Mutating a nanobody against the putative ABC transporter glucose-binding protein TsgA13

Target, TsgA13 from Haloferax volcanii: TGGDTGDTDDTEASETTASEGTTSGTTTGDVETTDGGGPSEGETVNAAWVYISEIGDLGWSWAHDQARQAVDEQYDWLETEYTEAVAPSDSERVFEQYAQGDVDVIFGTTFGYQDPMYAVAEDYPDTVFEHATGYRTRENMGRYMGRIYEPRYLAGQATGMVTENNTIGYVAAFPIPEVVRSINAMALGARSVNPEATFKVRWVNAWFDPPTAREAANALIDEGCDVIAQEQDSPAAVRAASDAGVWTSGYNAPMGQFGGENYLISPIWDWTEFYGPTLESLHEGSWEADAFWGGMETGVPMLDEWGPNVSQEVKDQVAATEEQILNDELDVWAGSAFEGESDEFLFQEMSSFVEGVEGEVPS

Starting nanobody, numbered sequentially along the chain: QVQLVETGGGLVQPGGSLRLSCTASGFTFRSYRMNWVRQAPGKGLEWLSEISTGGSLTKYADSVKGRFTISRDNAKNTLYLQMNSLQPDDTAVYFCARGSTYYQWGSGTFDYWGQGTQVTVSS

Modelled complex:
């Protein structure tokens, strides 16, 4: 008997142990934009990216690196480099090495880089720093993130429309505001079209752990979930749902190939819509530190392609709602406990579930 | 169902301008890189321009660079091509085309096309 023994064709990258963990409630202050460092107008820009995980993970680091490759190809005045699999504890050294060299701008792509980057930015005022997911800034250090909860809400509507059991499973990473926000937005979306929809959450307590993510997905299916969504840096939960013949929505990267006939759609990232303008501003000498918080109108958070068996009715509903979001006619949080909350609260403080999500966020 | 419908073609004198529009439906327009392609009488297809999902990156064929401008309005699901300084050699049917992958900038592959709109440049 020919044995394929395998746990084979797994898209797993190196371990992504960095947690955008417990962002504690740091202050409300908006970034005061000022002129920062950077290259003189019209000169070559040397840019470096620092990633928490390997770029082949089909997750967070992959999405950023796709954008690095795109801007590298686009601009003949741009030279790019990157360092992958950099634990937060090593990141200060990596930032210093780049800042001491020819690098004009350093992009740090995970929350755990905040304090290391903040420290290095003070020592190298002529180097520009941009920090994804953080809340601290300097004259030479900006921050950036996308409102992924907008396409999460839309994917949520799709889950609410296709579920027959009214029970949707969510394979989650860590119980931190970023993840809670995504769960809540997806639940609000689902319940906006199906008030009976409920969500069951299982916490992997890792961004990347394909065996545990697969087990969580299967456990949710065994509990009656007929739709599986996920927030992981791998396609493992999507593959598990597909193997079980269950509808599925992924995250970070297009996952149609892993969801097959049961694929719905995924919230994904196109960081070119941030990196392009940012690098152009550096090349032109106009860059200023800022706190980018872009929604779907920017193109940074978006939806990928619909799965092959998604009905036109679902597509039409999602398209109509998307138009409302883009025209500022729909607040994702309207009617929820979080209606009217500031962007700072949404970013840093959300620690409880909306109606329809079972249980409580772990402490 | 994916549909792409071009409008705005017509007859124009050399040196004139036209603005083409392409209205999209049946898919999530903003999630796709979009392209303009043309076909002159008796010739093959010529790629002209590509625009990224949010419009931050644009790319042009040498034949139209500096004269044509691609843009998009994601709120209206519409792609545009502003064509200036038109010449007789610009006479063609103009198509909008959806890229087959939206993570591969400049791939040159397209999975859905419109019916096209005729642009004729003559005195």
């Amino acid at each position: 008997t020919g044995g394929d023994t395998g746990d084979t064709d797994d898209t797993e990258a190196s371990e992504t142990t960095a947690s955008e963990g417990t962002t504690s409630g740091t202050t409300t202050g908006d970034v005061e934009t000022t002129d920062g460092g950077g290259p003189s107008e019209g000169e070559t820009v040397n840019a470096a990216w620092v990633y928490i995980s390997e770029i082949g993970d089909l997750g967070w680091s992959w999405a950023h690196d796709q954008a690095r490759q795109a801007v590298d190809e686009q601009y003949d005045w741009l030279e790019t480099e990157y360092t992958e699999a950099v634990a937060p504890s090593d990141s200060e050294r990596v930032f210093e090495q780049y800042a001491q060299g020819d690098v004009d701008v350093i992009f740090g792509t995970t929350f755990g880089y905040q304090d290391p980057m903040y420290a290095v930015a003070e020592d190298y005022p002529d180097t520009v720093f941009e920090h994804a997911t953080g809340y601290r800034t300097r004259e030479n250090m900006g921050r950036y993130m996308g409102r992924i909860y907008e396409p999460r809400y839309l994917a949520g509507q799709a889950t609410g429309m296709v579920t027959e059991n009214n029970t949707i499973g969510y394979v989650a990473a860590f119980p931190i505001p970023e993840v809670v926000r995504s769960i809540n937005a997806m639940a609000l979306g689902a319940r906006s079209v199906n008030p009976e929809a409920t969500f069951k959450v299982r916490w992997v307590n890792a961004w990347f752990d394909p065996p545990t993510a697969r087990e969580a997905a299967n456990a949710l299916i065994d509990e009656g979930c007929d739709v599986i969504a996920q927030e992981q840096d791998s396609p493992a939960a999507v593959r598990a749902a597909s193997d079980a013949g269950v509808w599925t929505s992924g995250y970070n990267a297009p996952m149609g190939q892993f969801g097959g006939e049961n694929y719905l759609i995924s919230p994904i990232w196109d960081w070119t819509e941030f990196y392009g303008p940012t690098l152009e501003s550096l090349h032109e000498g106009s860059w200023e530190a800022d706190a980018f918080w872009g929604g779907m109108e920017t193109g940074v958070p978006m939806l990928d392609e619909w799965g092959p068996n998604v009905s036109q009715e679902v597509k039409d509903q999602v398209a109509a709602t998307e138009e409302q979001i883009l025209n500022d006619e729909l607040d994702v949080w309207a009617g929820s406990a979080f209606e009217g909350e500031s962007d700072e609260f949404l970013f840093q403080e959300m620690s409880s579930f909306v109606e329809g999500v079972e249980g409580e966020v772990p402490s | 169902q994916v549909q792409l419908v071009e409008t705005g073609g017509g007859l124009v004198q050399p040196g004139g301008s036209l603005r083409l529009s392409c209205t999209a439906s049946g898919f999530t327009f903003r999630s796709y890189r979009m392209n303009w392609v043309r076909q002159a009488p008796g010739k093959g297809l010529e790629w002209l321009s590509e625009i990224s999902t949010g419009g931050s990156l644009t790319k042009y064929a040498d034949s139209v660079k500096g004269r044509f401008t691609i843009s998009r309005d994601n709120a209206k699901n519409t792609l545009y091509l502003q064509m200036n300084s038109l010449q007789p050699d610009d006479t063609a049917v103009y198509f909008c085309a959806r890229g087959s992958t939206y993570y591969q900038w400049g791939s040159g592959t397209f999975d859905y096309w419109g019916q096209g709109t005729q642009v004729t440049v003559s005195s």

All structures and binding outcomes here come from computational prediction, and none has been measured.

1. How would A61P/K65E change the interaction with the target? Prediction: It likely wouldn't change it. The binder's Ala61 and Lys65 are framework residues with no steady contact with the target. Proline restricts the backbone and glutamate reverses a charge, but the variant cannot be placed on the target with confidence, so its contacts are unknown. The starting nanobody remains the working design.

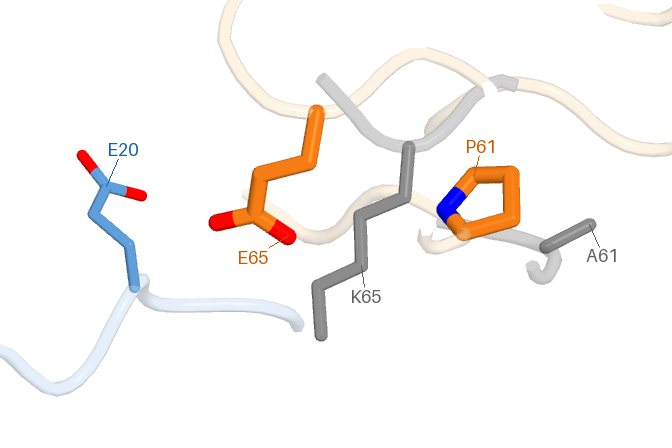
The A61P/K65E sites with target Glu20, showing old side chains in gray, new ones in orange and the target residue in blue. The close-ups each come from a single predicted structure, whose polar contacts are dashed; only those that persist from model to model count as bonds in the text.

2. Is T23A a neutral mutation as far as binding goes? Prediction: Yes, about neutral. Thr23, in the binder's framework, has no lasting target partner for its hydroxyl group. The alanine variant's pose is too uncertain to interpret, and the mutation is not kept.

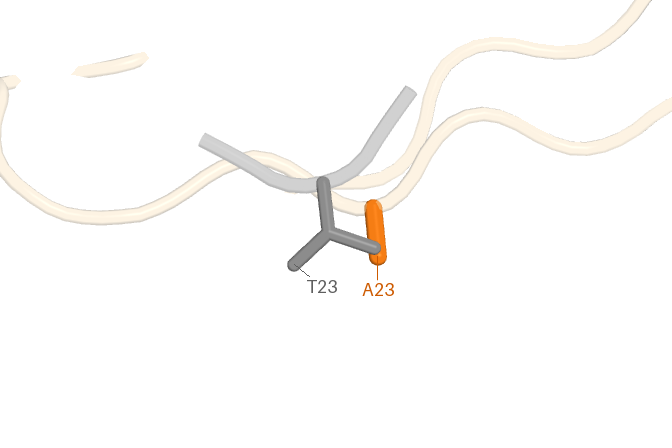
The T23A site, with no target residue close enough to draw.

3. Does Y102K/W105N retain, exceed or fall short of the working design's binding? Prediction: It retains it. In CDR3, Tyr102 rests against target Pro254 and Ile268, and Trp105 against target Ala70. With polar side chains in their place, the pose shifts. Lys102 hydrogen-bonds to the backbone of target Leu303 and Asp304, while Asn105 bonds to target Gln66, Gln69 and the Ala70 backbone. Elsewhere, binder Arg30 loses its salt bridge to target Glu322. The gains and losses may cancel, and the working design stays as it is.

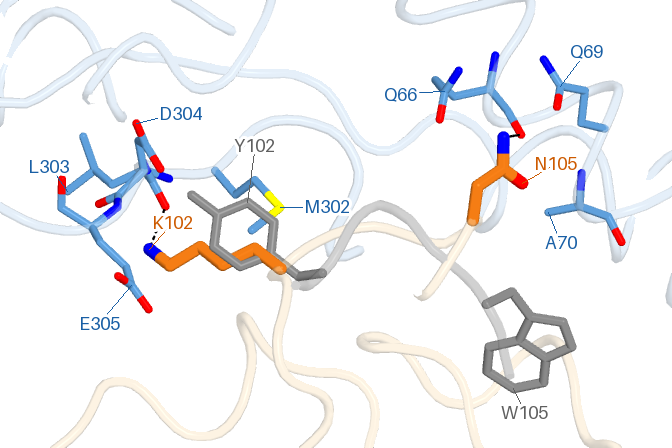
Y102K/W105N with target Gln66, Gln69, Ala70 and Met302 through Glu305.

4. What would T7S/R98K/Y102W do to the interaction? Prediction: It would strengthen it. In CDR3, Trp102 keeps the tyrosine's contacts with target Pro254 and Ile268 and also reaches Trp62, Trp269, Asp270 and Met302. R98K, in the same loop, gives up a salt bridge to target Glu305, and framework position 7 has no steady contact before or after. The larger ring plausibly covers this largely nonpolar patch better, although no variant tests it alone. All three mutations enter the working design.

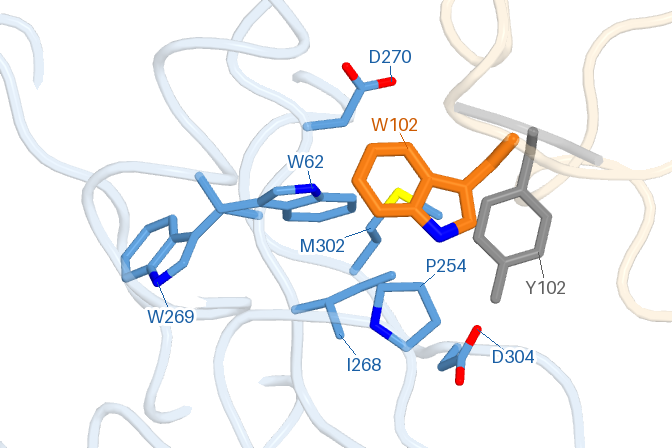
Y102W among target Trp62, Pro254, Ile268, Trp269, Asp270, Met302 and Asp304.

5. Is L48V/W113R neutral for binding? Prediction: Yes. Neither framework position engages the target steadily, with either the old or the new side chain. Contacts move elsewhere: binder Arg19 gains a salt bridge to target Asp10, for example, while binder Trp102 loses touch with target Met302. These rearrangements bring no clear advantage, and neither mutation is carried forward.

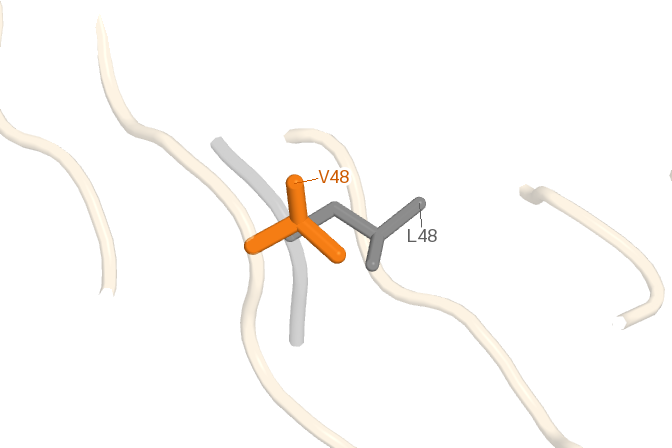
The L48V site, with no target residue near enough to show.

6. Does W105I match, surpass or fall below the working design in binding? Prediction: It matches it. Trp105 in CDR3 lies against the target's helical Ala70 and Glu73 and hydrogen-bonds to Gln74. Isoleucine cannot make that side-chain bond, but in a shifted pose it still covers Ala70 and Glu73 and adds Gln69. A smaller hydrophobic group therefore seems adequate on this helix. The working design keeps Trp105.

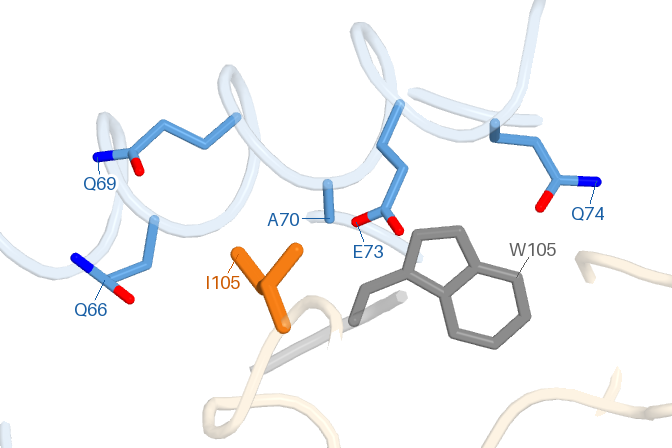
W105I beside target Gln66, Gln69, Ala70, Glu73 and Gln74.

7. How would T28I/S52N alter the interaction? Prediction: It would strengthen it greatly. In CDR1, Thr28 only grazes target Trp306 and Glu322, whereas Ile28 settles against the loop residues Glu305 and Trp306. In CDR2, Ser52 hydrogen-bonds to target Glu273, and Asn52 bonds to Thr272 as well. Isoleucine offers nonpolar surface to a tryptophan, and an amide can bridge neighboring polar groups, so either could contribute. Both join the working design.

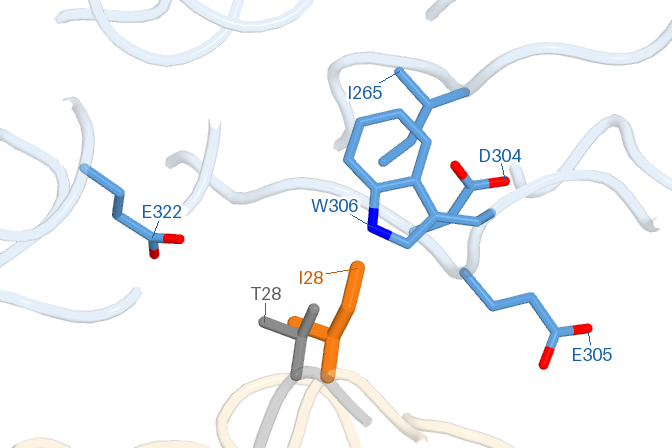
T28I with target Ile265, Asp304, Glu305, Trp306 and Glu322.

8. Is Q104L a neutral change for binding? Prediction: No, it is strongly detrimental. Gln104 in CDR3 only brushes target Gln66, and leucine makes no steady contact, so the local change hardly explains a loss this large. The effect may be indirect, through loop shape: binder Trp102 loses its contact with target Trp62, as does binder Tyr103 with target Gln66 and binder Ile28 with target Glu305. A few new contacts form elsewhere, apparently without compensating. Gln104 stays.

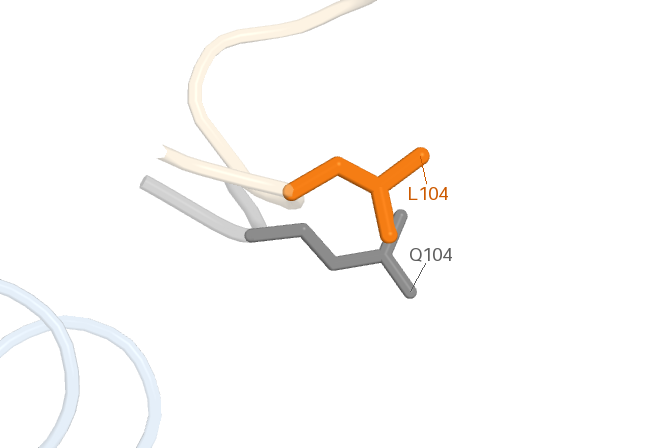
The Q104L site, with no target residue within drawing range.

9. Does G55R/W105T retain, exceed or fall short of the working design's binding? Prediction: It falls far short. Gly55 in CDR2 hydrogen-bonds through its backbone to target Glu273, while Trp105 in CDR3 covers target Ala70, Glu73 and Gln74. The variant has no reliable pose, so the cause is uncertain. Arginine may disturb a turn that suits glycine, or threonine may supply too little nonpolar surface where isoleucine suffices. Since position 105 also accepts asparagine in variant 3, G55R is the likelier suspect, but it is not tested alone. Both mutations are dropped.

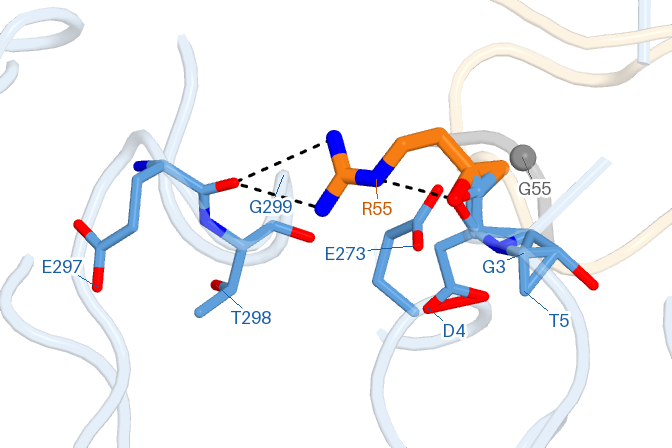
G55R, with the old binder laid onto the new pose, near target Gly3 through Thr5, Glu273 and Glu297 through Gly299.

10. How would T109D/Q118L affect the interaction? Prediction: It would strengthen it. Neither position 109 in CDR3 nor position 118 in the framework holds a steady target contact, before or after mutation. The binder's Gly55 and Ser56 even lose backbone hydrogen bonds to target Glu273, and Ser56 loses its bond to the target's Thr272 backbone. The contacts do not explain this gain. Both mutations pass into the working design.

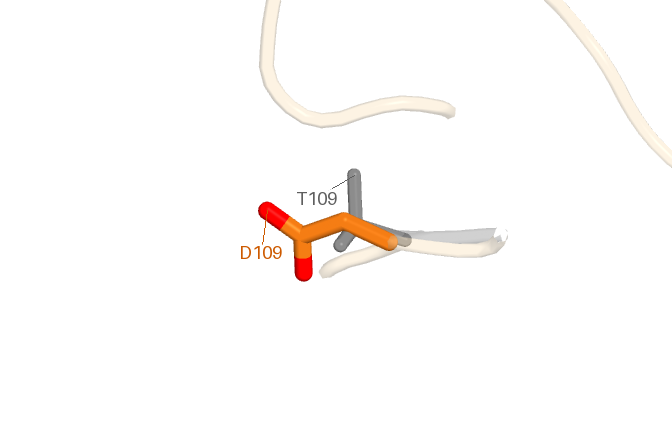
The T109D site, with no target residue close enough to appear.

11. Is N52S/K65E/Q87R neutral as far as binding goes? Prediction: Yes, about neutral. Returning CDR2 position 52 to serine removes its hydrogen bond to target Thr272 but preserves the one to Glu273. Framework positions 65 and 87 remain without steady partners. This hints that Ile28 matters more than Asn52 in variant 7, although the accompanying mutations and new contacts, such as binder Arg30 with target Met296, cloud the comparison. The working design is unchanged.

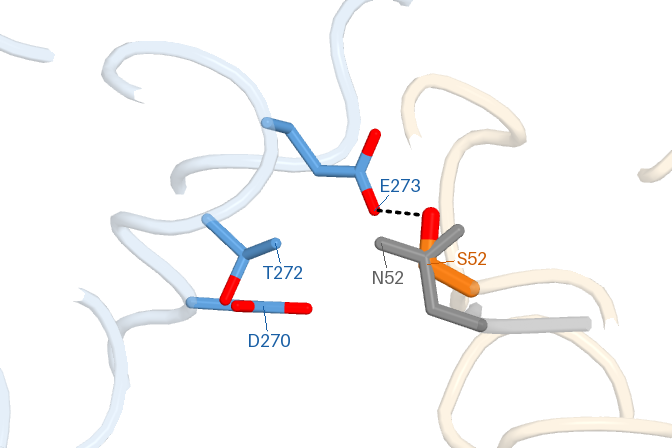
N52S next to target Asp270, Thr272 and Glu273.

12. Does G54A match, surpass or fall below the working design in binding? Prediction: It surpasses it slightly. Ala54 in CDR2 keeps glycine's backbone hydrogen bond to target Glu273 and also nestles against that residue. Backbone bonds from binder Thr53 and Gly55 to Glu273 return, along with the bond from binder Ser56 to the target's Thr272 backbone. The added methyl group may steady the loop against this helix without crowding it. Ala54 is kept.

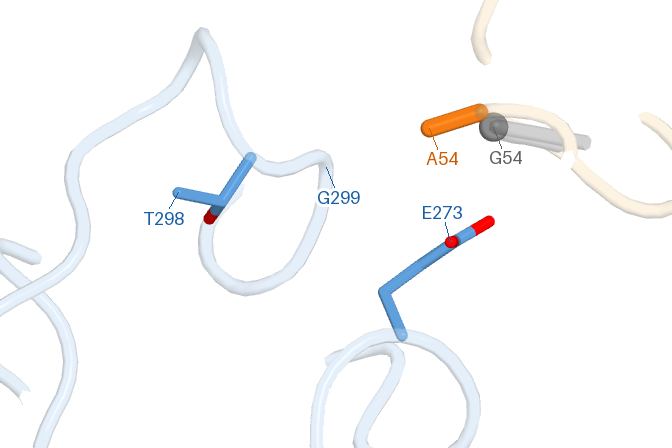
G54A with target Glu273, Thr298 and Gly299.

13. What would I28Y/T53R do to the interaction? Prediction: It would weaken it severely. Ile28 in CDR1 sits against target Glu305 and Trp306. Thr53 in CDR2 hydrogen-bonds to target Asp270 and Glu273 and touches Met302. Arginine might seem a natural partner for those acids, but it may be too long for the space, and tyrosine may likewise be too bulky at position 28. No dependable pose emerges, and the two effects cannot be separated. Neither mutation is adopted.

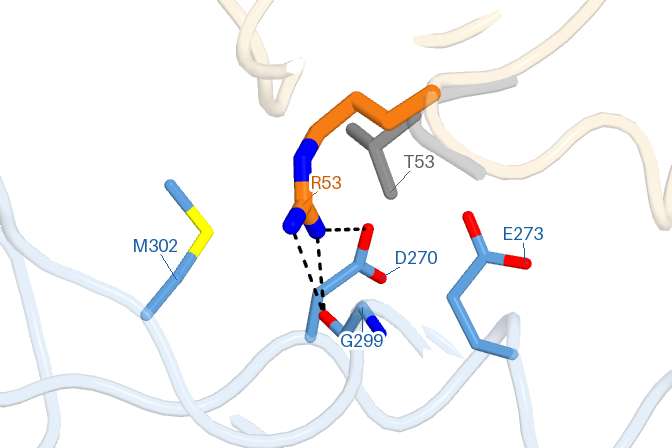
T53R with target Asp270, Glu273, Gly299 and Met302.

14. Is N52R a neutral mutation for binding? Prediction: No, it is highly detrimental. Asn52 in CDR2 hydrogen-bonds to target Thr272 and Glu273, and with arginine there the nanobody can no longer be placed confidently. Both serine and asparagine are accommodated, which suggests that this site needs a short polar side chain and that complementary charge cannot make up for poor fit. Asn52 stays.

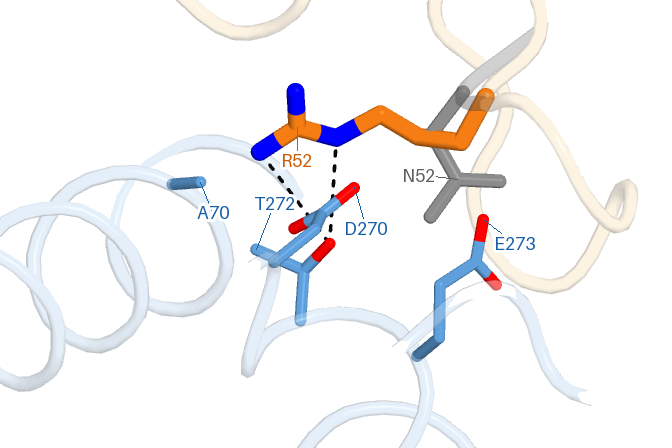
N52R with target Ala70, Asp270, Thr272 and Glu273.

The best design overall is variant 12, which carries T7S/T28I/S52N/G54A/R98K/Y102W/T109D/Q118L. It is predicted to bind far better than the starting nanobody, and its interface is modelled with confidence.

Final sequence: QVQLVESGGGLVQPGGSLRLSCTASGFIFRSYRMNWVRQAPGKGLEWLSEINTAGSLTKYADSVKGRFTISRDNAKNTLYLQMNSLQPDDTAVYFCAKGSTWYQWGSGDFDYWGQGTLVTVSS

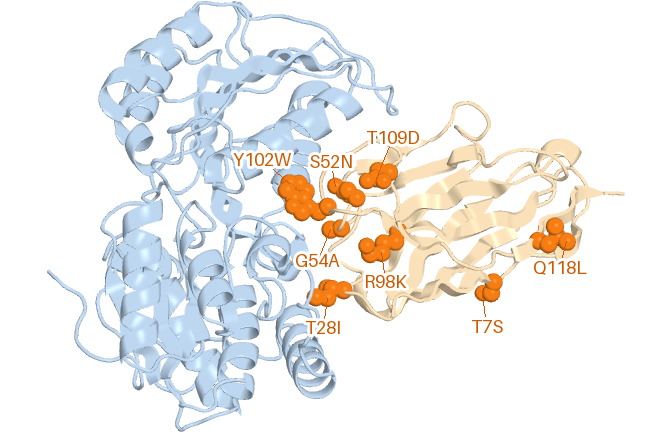
The final complex, with the target in pale blue, the binder in pale orange and side chains that differ from the start as orange spheres.

What does TsgA13 want from a binder? In CDR2, the predictions favor compact residues gathered around target Glu273: asparagine or serine at 52, threonine at 53, alanine by a small margin at 54, glycine at 55 and serine at 56. Many of these hydrogen bonds come from the backbone, so loop shape probably matters as much as side-chain chemistry. Alongside them, binder Leu57 rests on target Gln74, Tyr75 and Thr272, and binder Lys59 pairs with target Glu73.

In CDR1, the favored designs put a medium-sized hydrophobic residue, Ile28, against target Glu305 and Trp306, and pair the positive Arg30 with target Glu322. In CDR3, they set the aromatic Trp102 and Tyr103 against target Trp62 and Gln66, with Trp102 also reaching target Asp270 and Met302. Binder position 105 is more forgiving, accepting tryptophan or isoleucine over target Ala70.

The predictions argue against arginine at binder position 52 and against leucine in place of Gln104, however marginal that glutamine looks. G55R/W105T and I28Y/T53R are disfavored as pairs. Every variant that puts arginine into the stretch from 52 to 55 fares far worse, so this acidic patch appears best met with small side chains and well-placed hydrogen bonds.